# Reading a Nanobody Interface on a Ribonuclease P Protein

Target, the ribonuclease P protein component from the Parcubacteria group (possibly one domain of it): MLNAINRLTKKRDIQAVFKKGRWQDAPFLTIKFLLSQGHASRFCFSISNKVSKLAIKRNLIKRRLRHAIRELLPQIKIGYDVVAIVKPEIIKASYQEIEQALEQALRQAGLLSC
Starting binder, a nanobody: QVQLQESGGGLVQAGGSLRLSCAASGTSISDYGAGWYRQAPGKEREFVAAIDENDGTNYADSVKGRFTISRDNAKNTVYLQMNSLKPEDTAVYYCAVVKFDIDELTADKYWGQGTQVTVSS

Here is the predicted structure of the unmutated complex.
């Protein structure tokens, strides 16, 4: 479970990421990200019906992404707001592939500590 | 709807420079994110550079400091300036634009047809 301090939930904050943020493409997902004045990095996962019409499958993907972020969190720079926009191809991905794709996106975006 | 056409590719000696252009038609791309990708024979398409709607940029480590992405919204065009080219840069280069929907939280990507860049040693 991802701690509340790492959850990006307010509509205004999510909209700021879309309006002002940079983007980085990766396997299975695209991220929009913005340096904020916050104290912790916060994450939102967007999983549309185009990925799956079944809520059960979308919830499973969301849980896997949250778990992957929690595992990566020690490496993630503080102060970023991130929206991860999931691609339909994620349906066929293993957990390890999802974690690797998320790590790749964050690394290429410069959000991981060296 | 959005159509992208790359140009400016060709054959160049190592250490040389090329400027790729990506002309968009069908709609204005001023509100889109834009990027360049490349695909060498037998390899997967890989990220090269991205520019956001506010001209913020990011690059793959392999091209950082040598390549520069830019855009000209009046010409509806995205550019990739490639300097200090290496044989390893040989690939088909693809332009892409992404429409981010703030209300639906989605990203819709559109691809160009590609332009060949060949760097000889």
């Amino acid at each position: 479970m991802l701690n509340a301090i790492n959850r990006l939930t307010k509509k205004r904050d999510i909209q700021a990421v879309f309006k002002k943020g940079r983007w980085q493409d990766a396997p299975f997902l695209t991220i929009k990200f913005l340096l904020s004045q916050g104290h912790a990095s916060r994450f939102c996962f967007s999983i549309s019906n185009k990925v799956s019409k079944l809520a059960i499958k979308r919830n499973l993907i969301k849980r896997r992404l949250r778990h992957a972020i929690r595992e990566l969190l020690p490496q993630i720079k503080i102060g970023y707001d991130v929206v991860a926009i999931v691609k339909p191809e994620i349906i066929k991905a293993s957990y390890q592939e999802i974690e690797q794709a998320l790590e790749q996106a964050l690394r290429q975006a410069g959000l991981l500590s060296c | 709807q959005v159509q992208l056409q790359e140009s400016g590719g060709g054959l160049v000696q190592a250490g040389g420079s090329l400027r790729l252009s990506c002309a968009a038609s069908g709609t204005s791309i001023s509100d889109y994110g834009a990027g360049w990708y490349r695909q060498a024979p037998g390899k997967e398409r890989e990220f090269v550079a991205a520019i956001d709607e506010n001209d913020g940029t990011n690059y793959a480590d392999s091209v950082k400091g040598r390549f520069t992405i830019s855009r000209d919204n009046a010409k509806n065009t995205v550019y990739l300036q490639m300097n200090s080219l290496k044989p390893e840069d040989t690939a088909v280069y693809y332009c892409a634009v992404v429409k981010f929907d703030i209300d639906e939280l989605t990203a819709d990507k559109y691809w160009g047809q590609g332009t060949q860049v060949t760097v000889s040693s």

## The site on the target

Ribonuclease P trims the ends of precursor transfer RNAs, and this target is its protein part. Every structure and binding outcome described here was computed; none was measured at the bench. Binder residues are numbered sequentially along the chain, not by an antibody scheme.

The modelled site combined a helix (target Lys11 to Lys20), neighbouring strands (including target Trp23, Asp25, Thr30 and Lys32), and target Ile85 and Lys87. It was greasy in the middle, around target Phe18, Trp23 and Ile85, and rich in lysine at the edges.

In the starting design, binder Val98 and Ala50 lay against target Trp23, while binder Phe100 reached Phe18, Trp23, Thr30, Lys32 and Ile85. Binder Leu105 covered target Ile14 and Phe18. Around them, binder Glu53 formed a salt bridge with target Lys32, and binder Lys109 formed one with target Asp25.

## CDR1 and the tip of CDR3

The first variant carried Gly33 to Ala in CDR1 and Ile102 to Ser in CDR3. It was more likely to bind, by the model, and became the parent. Gly33 had only grazed target Trp23, whereas Ala33 packed against it. Ile102 had rested on target Gln15, Phe18 and Lys19; Ser102 kept the first two. A small polar residue probably suits this mixed patch, though the pair was not tested apart.

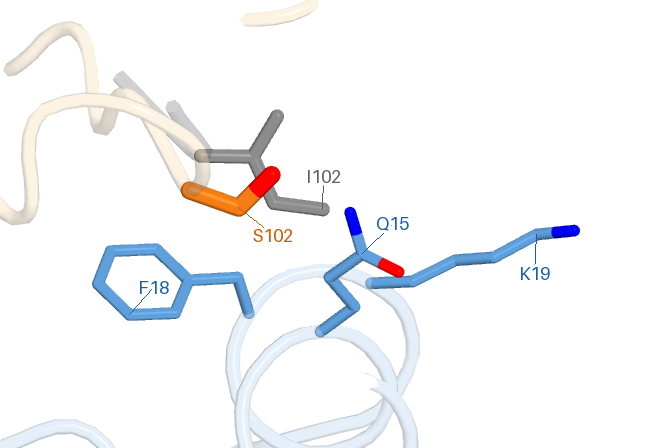
Ile102 to Ser in CDR3, with the old side chain in gray, the new one in orange, and target Gln15, Phe18 and Lys19 in blue. Each close-up shows one of several predicted models, with close polar atoms joined by dashes; the text goes by what most predictions agree on, which may be fewer bonds.

On that parent, the next variant combined Asp52 to Tyr in CDR2 with Ser102 to Tyr in CDR3. Predicted binding was far weaker, and the parent stayed. Asp52 had lain against target Arg22, and Ser102 against target Gln15 and Phe18. With both tyrosines in place, the model found no placement it could trust, so there were no new contacts to compare. Two bulky rings may simply have been too much for these positions.

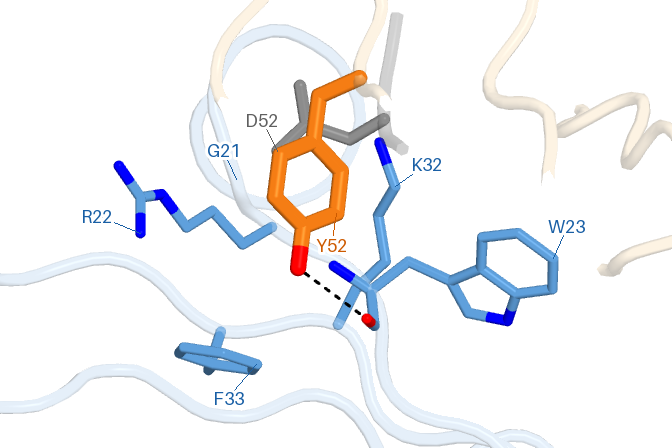
Asp52 to Tyr in CDR2, near target Gly21, Arg22, Trp23, Lys32 and Phe33.

Four mutations came next: Gly35 to Arg in CDR1, and Asp101 to Phe, Thr106 to Ser and Ala107 to Asp in CDR3. The variant was far inferior by the score and was dropped. In the parent, Ala107 packed against target Ile85, while the other three made only glancing contact with the target. The variant had no reliable pose. An acid facing greasy Ile85 is a plausible contributor, but nothing here isolates it.

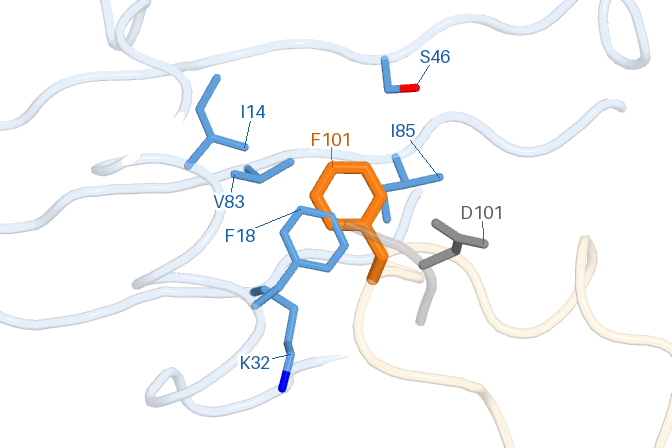
Asp101 to Phe in CDR3, laid onto the earlier design's pose, with target Ile14, Phe18, Lys32, Ser46, Val83 and Ile85.

## The ground around target Trp23

The next variant paired Gly35 to Met in CDR1 with Asn58 to Trp in CDR2. It was predicted to destabilize the complex strongly, leaving the parent unchanged. Both new side chains packed against target Trp23, and Trp58 also covered target Arg22 while keeping Asn58's hydrogen bond to the Trp23 backbone. Yet binder Glu53 lost its salt bridge with target Lys32, and Asn54 its hydrogen bond to the Lys19 backbone. The added bulk may have cost more at the rim than it gained in the middle.

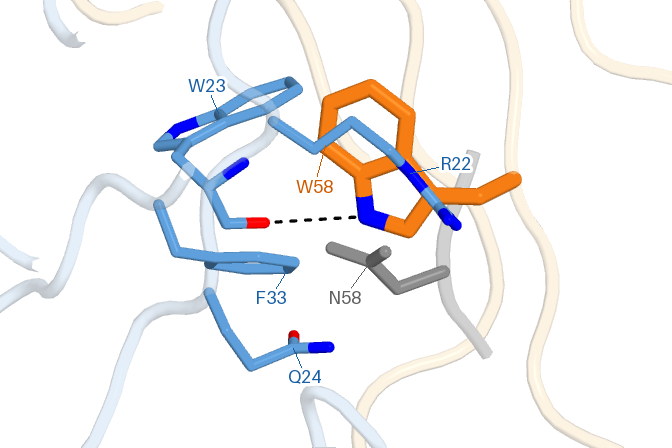
Asn58 to Trp in CDR2, with target Arg22, Trp23, Gln24 and Phe33.

Ala34 to Val in CDR1 and Thr106 to Gln in CDR3 were then tried together. This variant was less likely to bind, by the model, and was not kept. Val34 grazed target Trp23 just as Ala34 had, and Gln106 added only a light touch on target Lys50. Binder Ser102 lost its packing on target Gln15. These small shifts do not really explain the result.

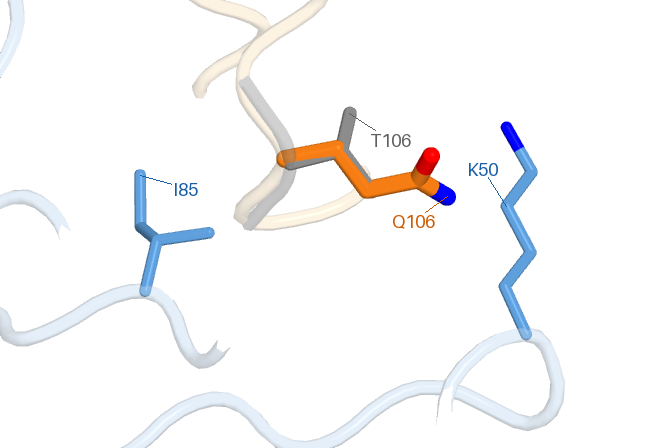
Thr106 to Gln in CDR3, near target Lys50 and Ile85.

Two neighbours in CDR1 changed next, Ala33 to Ser and Ala34 to Gly. Predicted binding was stronger, and both mutations were carried into a new parent. Ser33 still packed against target Trp23, and Gly34 still grazed it. Nearby, binder Phe47 gained packing on target Trp23 and Asp25, and the backbone of Ile51 regained a hydrogen bond to Trp23 that had been missing since the first variant. Less bulk at position 34 may have allowed a closer fit.

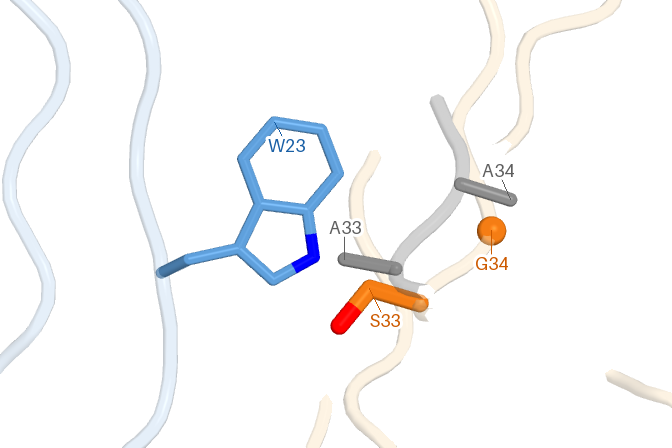
Ala33 to Ser and Ala34 to Gly in CDR1, beside target Trp23.

The following variant carried Gly35 to Leu in CDR1, Ala50 to Arg and Asp52 to Gly in CDR2, and Asp101 to Thr in CDR3. By the score it was far inferior, so none of the four was kept. Ala50 had packed against target Trp23, and Asp52 against target Gly21 and Arg22; Gly35 and Asp101 had only brushed the surface. The complex no longer settled into a dependable pose. Replacing tiny Ala50 with a long, charged arginine against an aromatic ring is one likely problem among several possible ones.

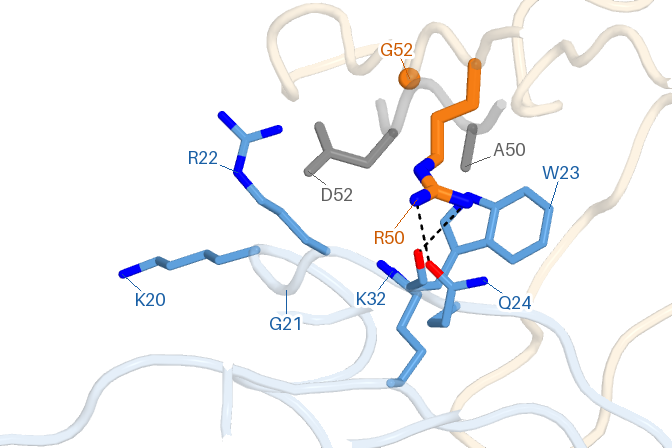
Asp52 to Gly and Ala50 to Arg in CDR2, with target Lys20, Gly21, Arg22, Trp23, Gln24 and Lys32.

## Along CDR3, from target Lys11 to target Lys87

Ser33 to Ala, Asp52 to Ser, Asp103 to Glu and Lys109 to Arg made up the next variant. It was predicted to stabilize the complex, and all four mutations passed into the parent. The clearest change was at position 103: Asp103 had barely met target Lys11 and Gln15, while Glu103 formed a salt bridge with Lys11 and a hydrogen bond to Gln15. Arg109 kept the salt bridge with target Asp25 and the hydrogen bond to target Thr30, despite the like charge of target Lys87 nearby. Ala33 still packed on target Trp23, and Ser52 touched its surroundings only lightly. The longer acid at 103 probably helped, but the four were never separated.

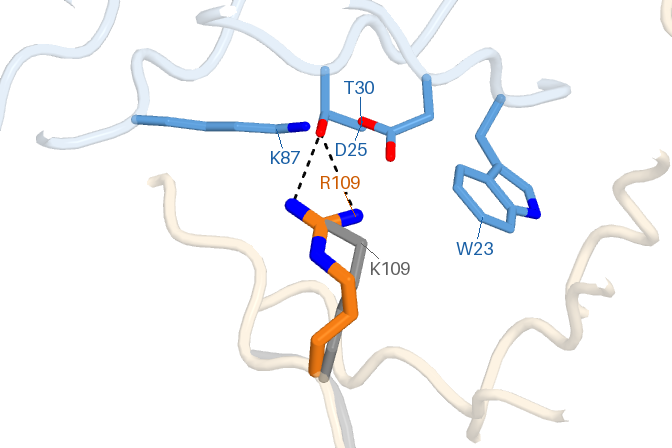
Lys109 to Arg in CDR3, with target Trp23, Asp25, Thr30 and Lys87.

Val98 to Ile and Phe100 to Trp then enlarged two greasy CDR3 residues. The result was inferior by the score, and the parent stood. Ile98 still packed against target Trp23, and Trp100 against the same five residues as Phe100: Phe18, Trp23, Thr30, Lys32 and Ile85. Binder Tyr37 and Asn58 even gained packing, on target Trp23 and Arg22 respectively. The contacts therefore do not account for the loss; a slightly overfilled space is only a guess.

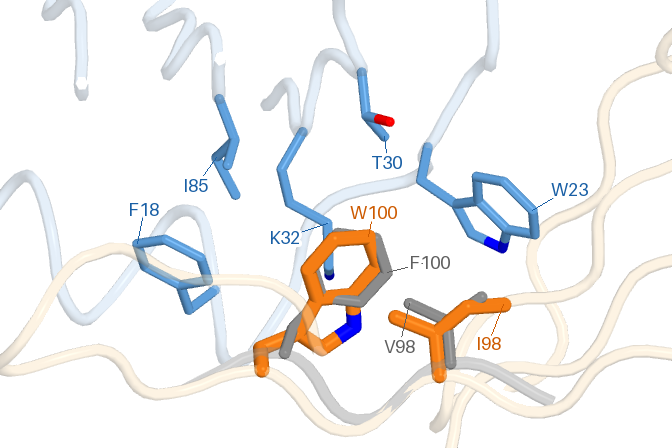
Phe100 to Trp and Val98 to Ile in CDR3, with target Phe18, Trp23, Thr30, Lys32 and Ile85.

Another variant brought together Gly34 to Met and Gly35 to Ala in CDR1 with Val98 to Phe and Ser102 to Thr in CDR3. It was far less likely to bind, by the model, and was set aside. Ala35 and Phe98 both packed on target Trp23, and Phe98 reached target Asp25 too. In exchange, the backbone hydrogen bond from position 34 to Trp23 disappeared, as did binder Arg109's hydrogen bond to target Thr30. Thr102 kept target Phe18 but not Gln15. Crowding around Trp23 fits this pattern, without showing which mutation mattered most.

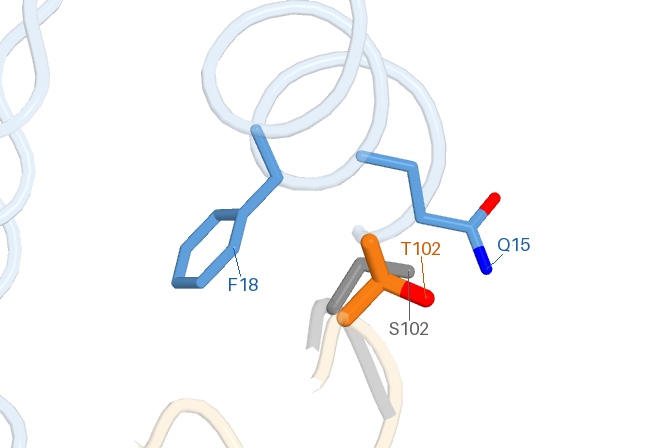
Ser102 to Thr in CDR3, with target Gln15 and Phe18.

Phe100 to Arg and Leu105 to Gly followed, both in CDR3. Predicted binding was much weaker, and the parent was retained. Phe100 had spanned the greasy middle of the site, and Leu105 had packed on target Phe18 and Ser46 while its backbone hydrogen-bonded to Ser46. No trustworthy pose remained. Since the pair exchanged two hydrophobic side chains for a charge and a bare glycine, lost greasy contact is the likely reason.

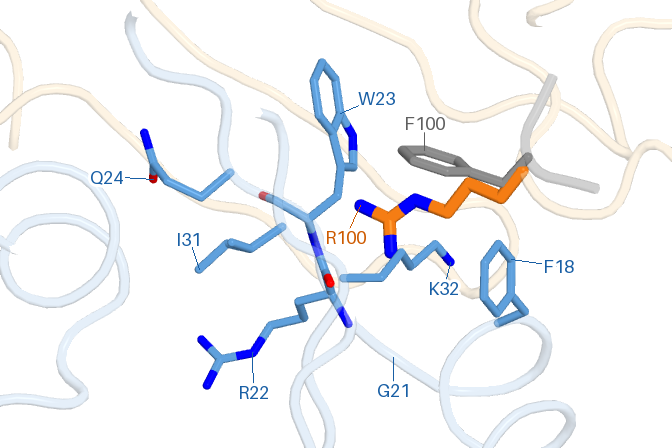
Phe100 to Arg in CDR3, laid onto the earlier design's pose, with target Phe18, Gly21, Arg22, Trp23, Gln24, Ile31 and Lys32.

## CDR2 and the Leu105 contact

The next variant joined Ala33 to Gly in CDR1 with Ser52 to Tyr in CDR2. It was predicted to weaken the complex and was not adopted. Tyr52 packed on target Arg22 and Trp23 and hydrogen-bonded to the Trp23 backbone, far more than Ser52 had done. But Gly33 lost its hold on Trp23, Ala50 stopped packing there, and the Gly34 backbone gave up its hydrogen bond. The new contacts apparently did not repay those losses.

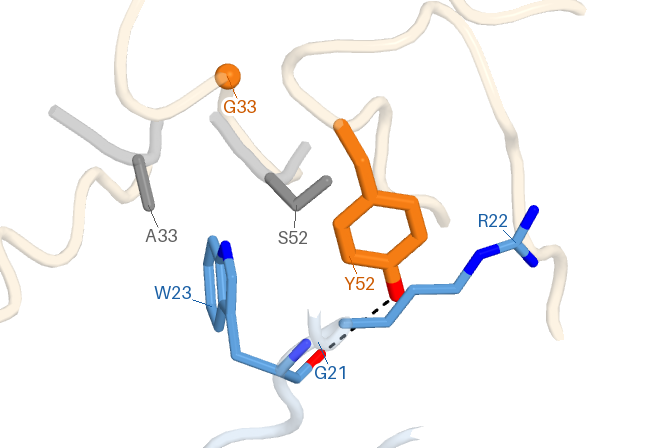
Ser52 to Tyr in CDR2 and Ala33 to Gly in CDR1, near target Gly21, Arg22 and Trp23.

Asn54 to Thr in CDR2 was tested with Leu105 to Ile in CDR3. The score was essentially level with the parent's, so the parent stayed. Thr54 lost the hydrogen bond to the target Lys19 backbone and merely skimmed Lys19 and Lys20. Ile105 kept Leu105's contacts with target Phe18 and Ser46 and added target Ile14. Similar size and greasiness probably make isoleucine a tolerable stand-in, though a gain at one position could be hiding a loss at the other.

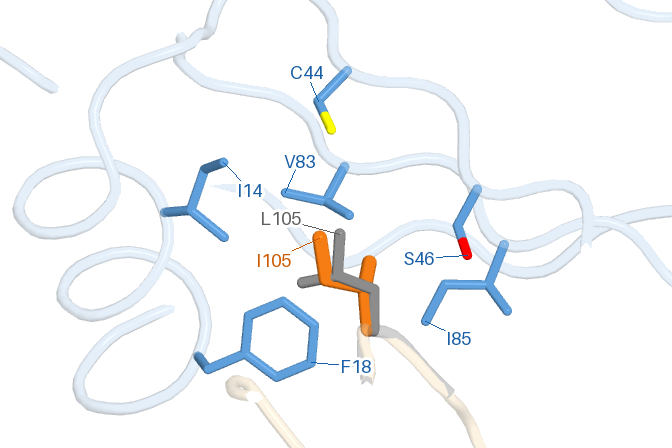
Leu105 to Ile in CDR3, with target Ile14, Phe18, Cys44, Ser46, Val83 and Ile85.

Ala50 to Lys and Tyr59 to Leu, both in CDR2, came next. The variant was far inferior by the score and went no further. Lys50 still packed on target Trp23 and gained hydrogen bonds to the Trp23 backbone and to target Gln24. Meanwhile, binder Tyr37 lost both its hydrogen bond to and its packing on target Asp25, and Gly34 lost its backbone hydrogen bond. Leu59 gave up Tyr59's faint touch on target Gln108. The larger, charged residue at 50 may have disturbed its neighbours.

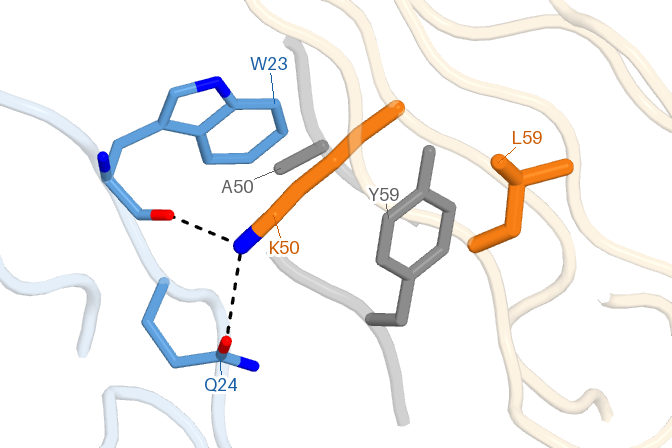
Ala50 to Lys and Tyr59 to Leu in CDR2, with target Trp23 and Gln24.

Prolines were then placed at two positions, Ala33 to Pro in CDR1 and Leu105 to Pro in CDR3. Predicted binding fell sharply, and the parent was unchanged. Pro33 still packed on target Trp23. Pro105, however, moved off target Phe18 to lie along Ser46, Ile47 and Ser48, and the backbone hydrogen bond to Ser46 was lost. Proline has no backbone N-H to offer and is rigid, so position 105 is the likelier trouble spot, though not a proven one.

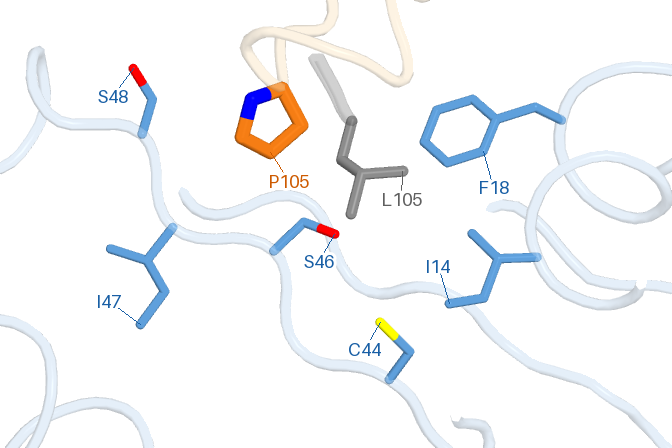
Leu105 to Pro in CDR3, with target Ile14, Phe18, Cys44, Ser46, Ile47 and Ser48.

Asn54 to Gly in CDR2 was combined with Phe100 to Tyr, Asp101 to Gly and Leu105 to Gln in CDR3. By the model, this variant was far less likely to bind, and it was passed over. It put at risk Asn54's hydrogen bond to the target Lys19 backbone and the broad greasy contacts of Phe100 and Leu105. The pose was too uncertain to read. Added polarity at 100 and 105 suits a hydrophobic surface poorly, which may be part of the answer.

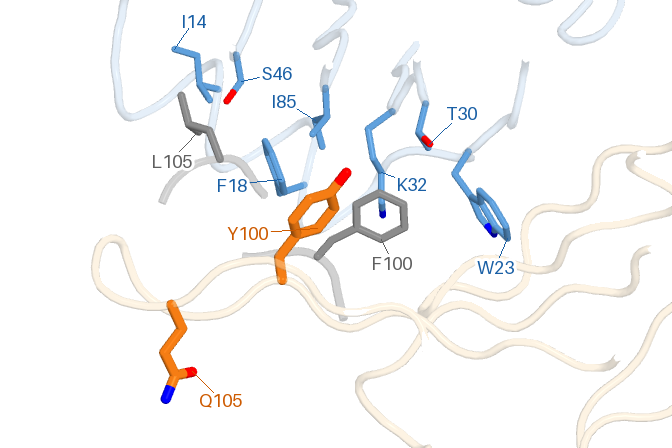
Phe100 to Tyr and Leu105 to Gln in CDR3, laid onto the earlier design's pose, with target Ile14, Phe18, Trp23, Thr30, Lys32, Ser46 and Ile85.

A further set held Ser52 to Phe and Glu53 to Lys in CDR2, plus Leu105 to Arg and Arg109 to Glu in CDR3. It was predicted to destabilize the complex severely, and the parent held. Glu53 had paired with target Lys32, and Arg109 with target Asp25; both mutations reversed the binder's charge, setting like against like. Again no dependable pose emerged. Repulsion is a reasonable inference, with Arg105 facing greasy Phe18 as another possible fault.

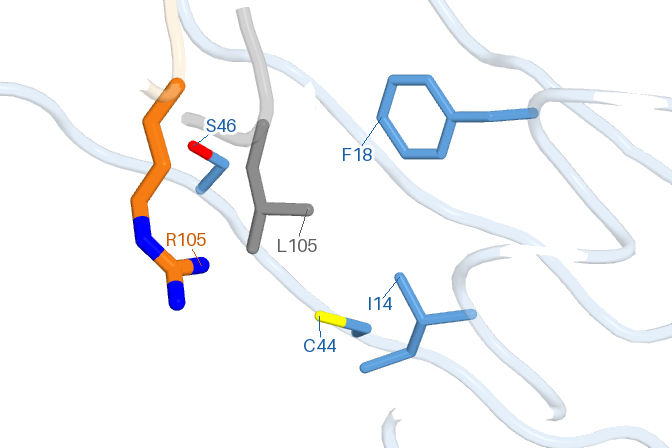
Leu105 to Arg in CDR3, laid onto the earlier design's pose, with target Ile14, Phe18, Cys44 and Ser46.

## CDR1 beside target Trp23

Gly34 to Val and Gly35 to Trp in CDR1 were joined by Asn54 to His in CDR2 and Glu103 to Thr in CDR3. The variant was far inferior by the score, and the parent was kept. Trp35 packed widely, on target Trp23, Asp25 and Thr30. Against that, Thr103 lost the salt bridge with target Lys11 and the hydrogen bond to Gln15, His54 lost the bond to the Lys19 backbone, and the backbones of residues 34 and 51 no longer bonded to Trp23. One large new contact seemingly could not make up for so many lost ones.

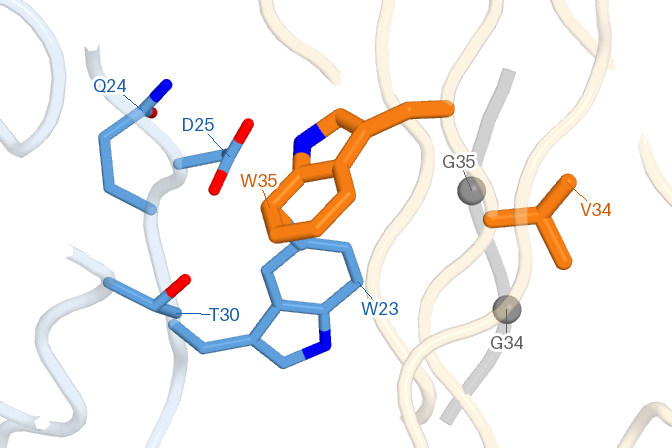
Gly35 to Trp and Gly34 to Val in CDR1, with target Trp23, Gln24, Asp25 and Thr30.

The overall best was therefore the parent built by the variant with Glu103 and Arg109. It differed from the start by Gly33 to Ala, Ala34 to Gly, Asp52 to Ser, Ile102 to Ser, Asp103 to Glu and Lys109 to Arg, and its predicted binding was far stronger.

Final binder: QVQLQESGGGLVQAGGSLRLSCAASGTSISDYAGGWYRQAPGKEREFVAAISENDGTNYADSVKGRFTISRDNAKNTVYLQMNSLKPEDTAVYYCAVVKFDSEELTADRYWGQGTQVTVSS

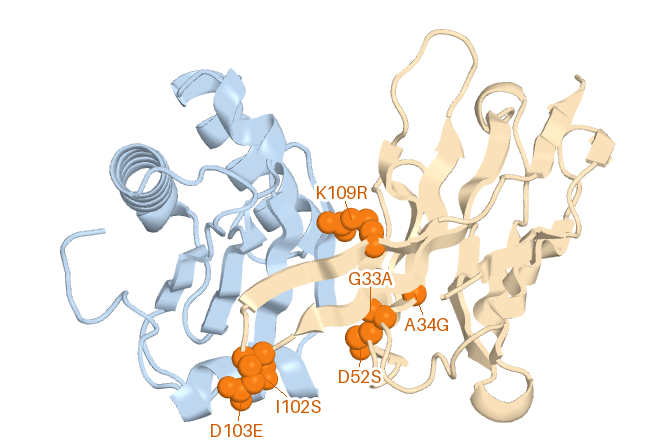
The whole final complex, with the target in pale blue, the binder in pale orange, and the side chains that differ from the start as orange spheres.

## What this target wants from a binder

The predictions favored small residues around target Trp23: alanine or serine at 33, glycine at 34 and 35, and alanine at 50. Every larger residue tried at 34, 35 or 50 came in a variant that scored worse, even when it added contacts, although partners always changed too.

CDR3 supplied the greasy grip. Valine at 98 and phenylalanine at 100 were never bettered, and position 105 called for leucine, with isoleucine perhaps acceptable. Polar, charged, glycine or proline replacements at 105 all appeared in variants that fared far worse. Alanine at 107 suited target Ile85.

At the rim, charge should complement the target: an acid at 53 for Lys32, glutamate at 103 for Lys11, and a basic residue at 109 for Asp25. Serine served well at 52 and 102, where aromatic replacements came only in losing sets. Asparagine at 54 and 58 kept useful hydrogen bonds, though the level result with Thr54 leaves the need for the first in doubt.

Above all, the predictions advise against judging a mutation by its new contacts alone; what its neighbours lose matters as much.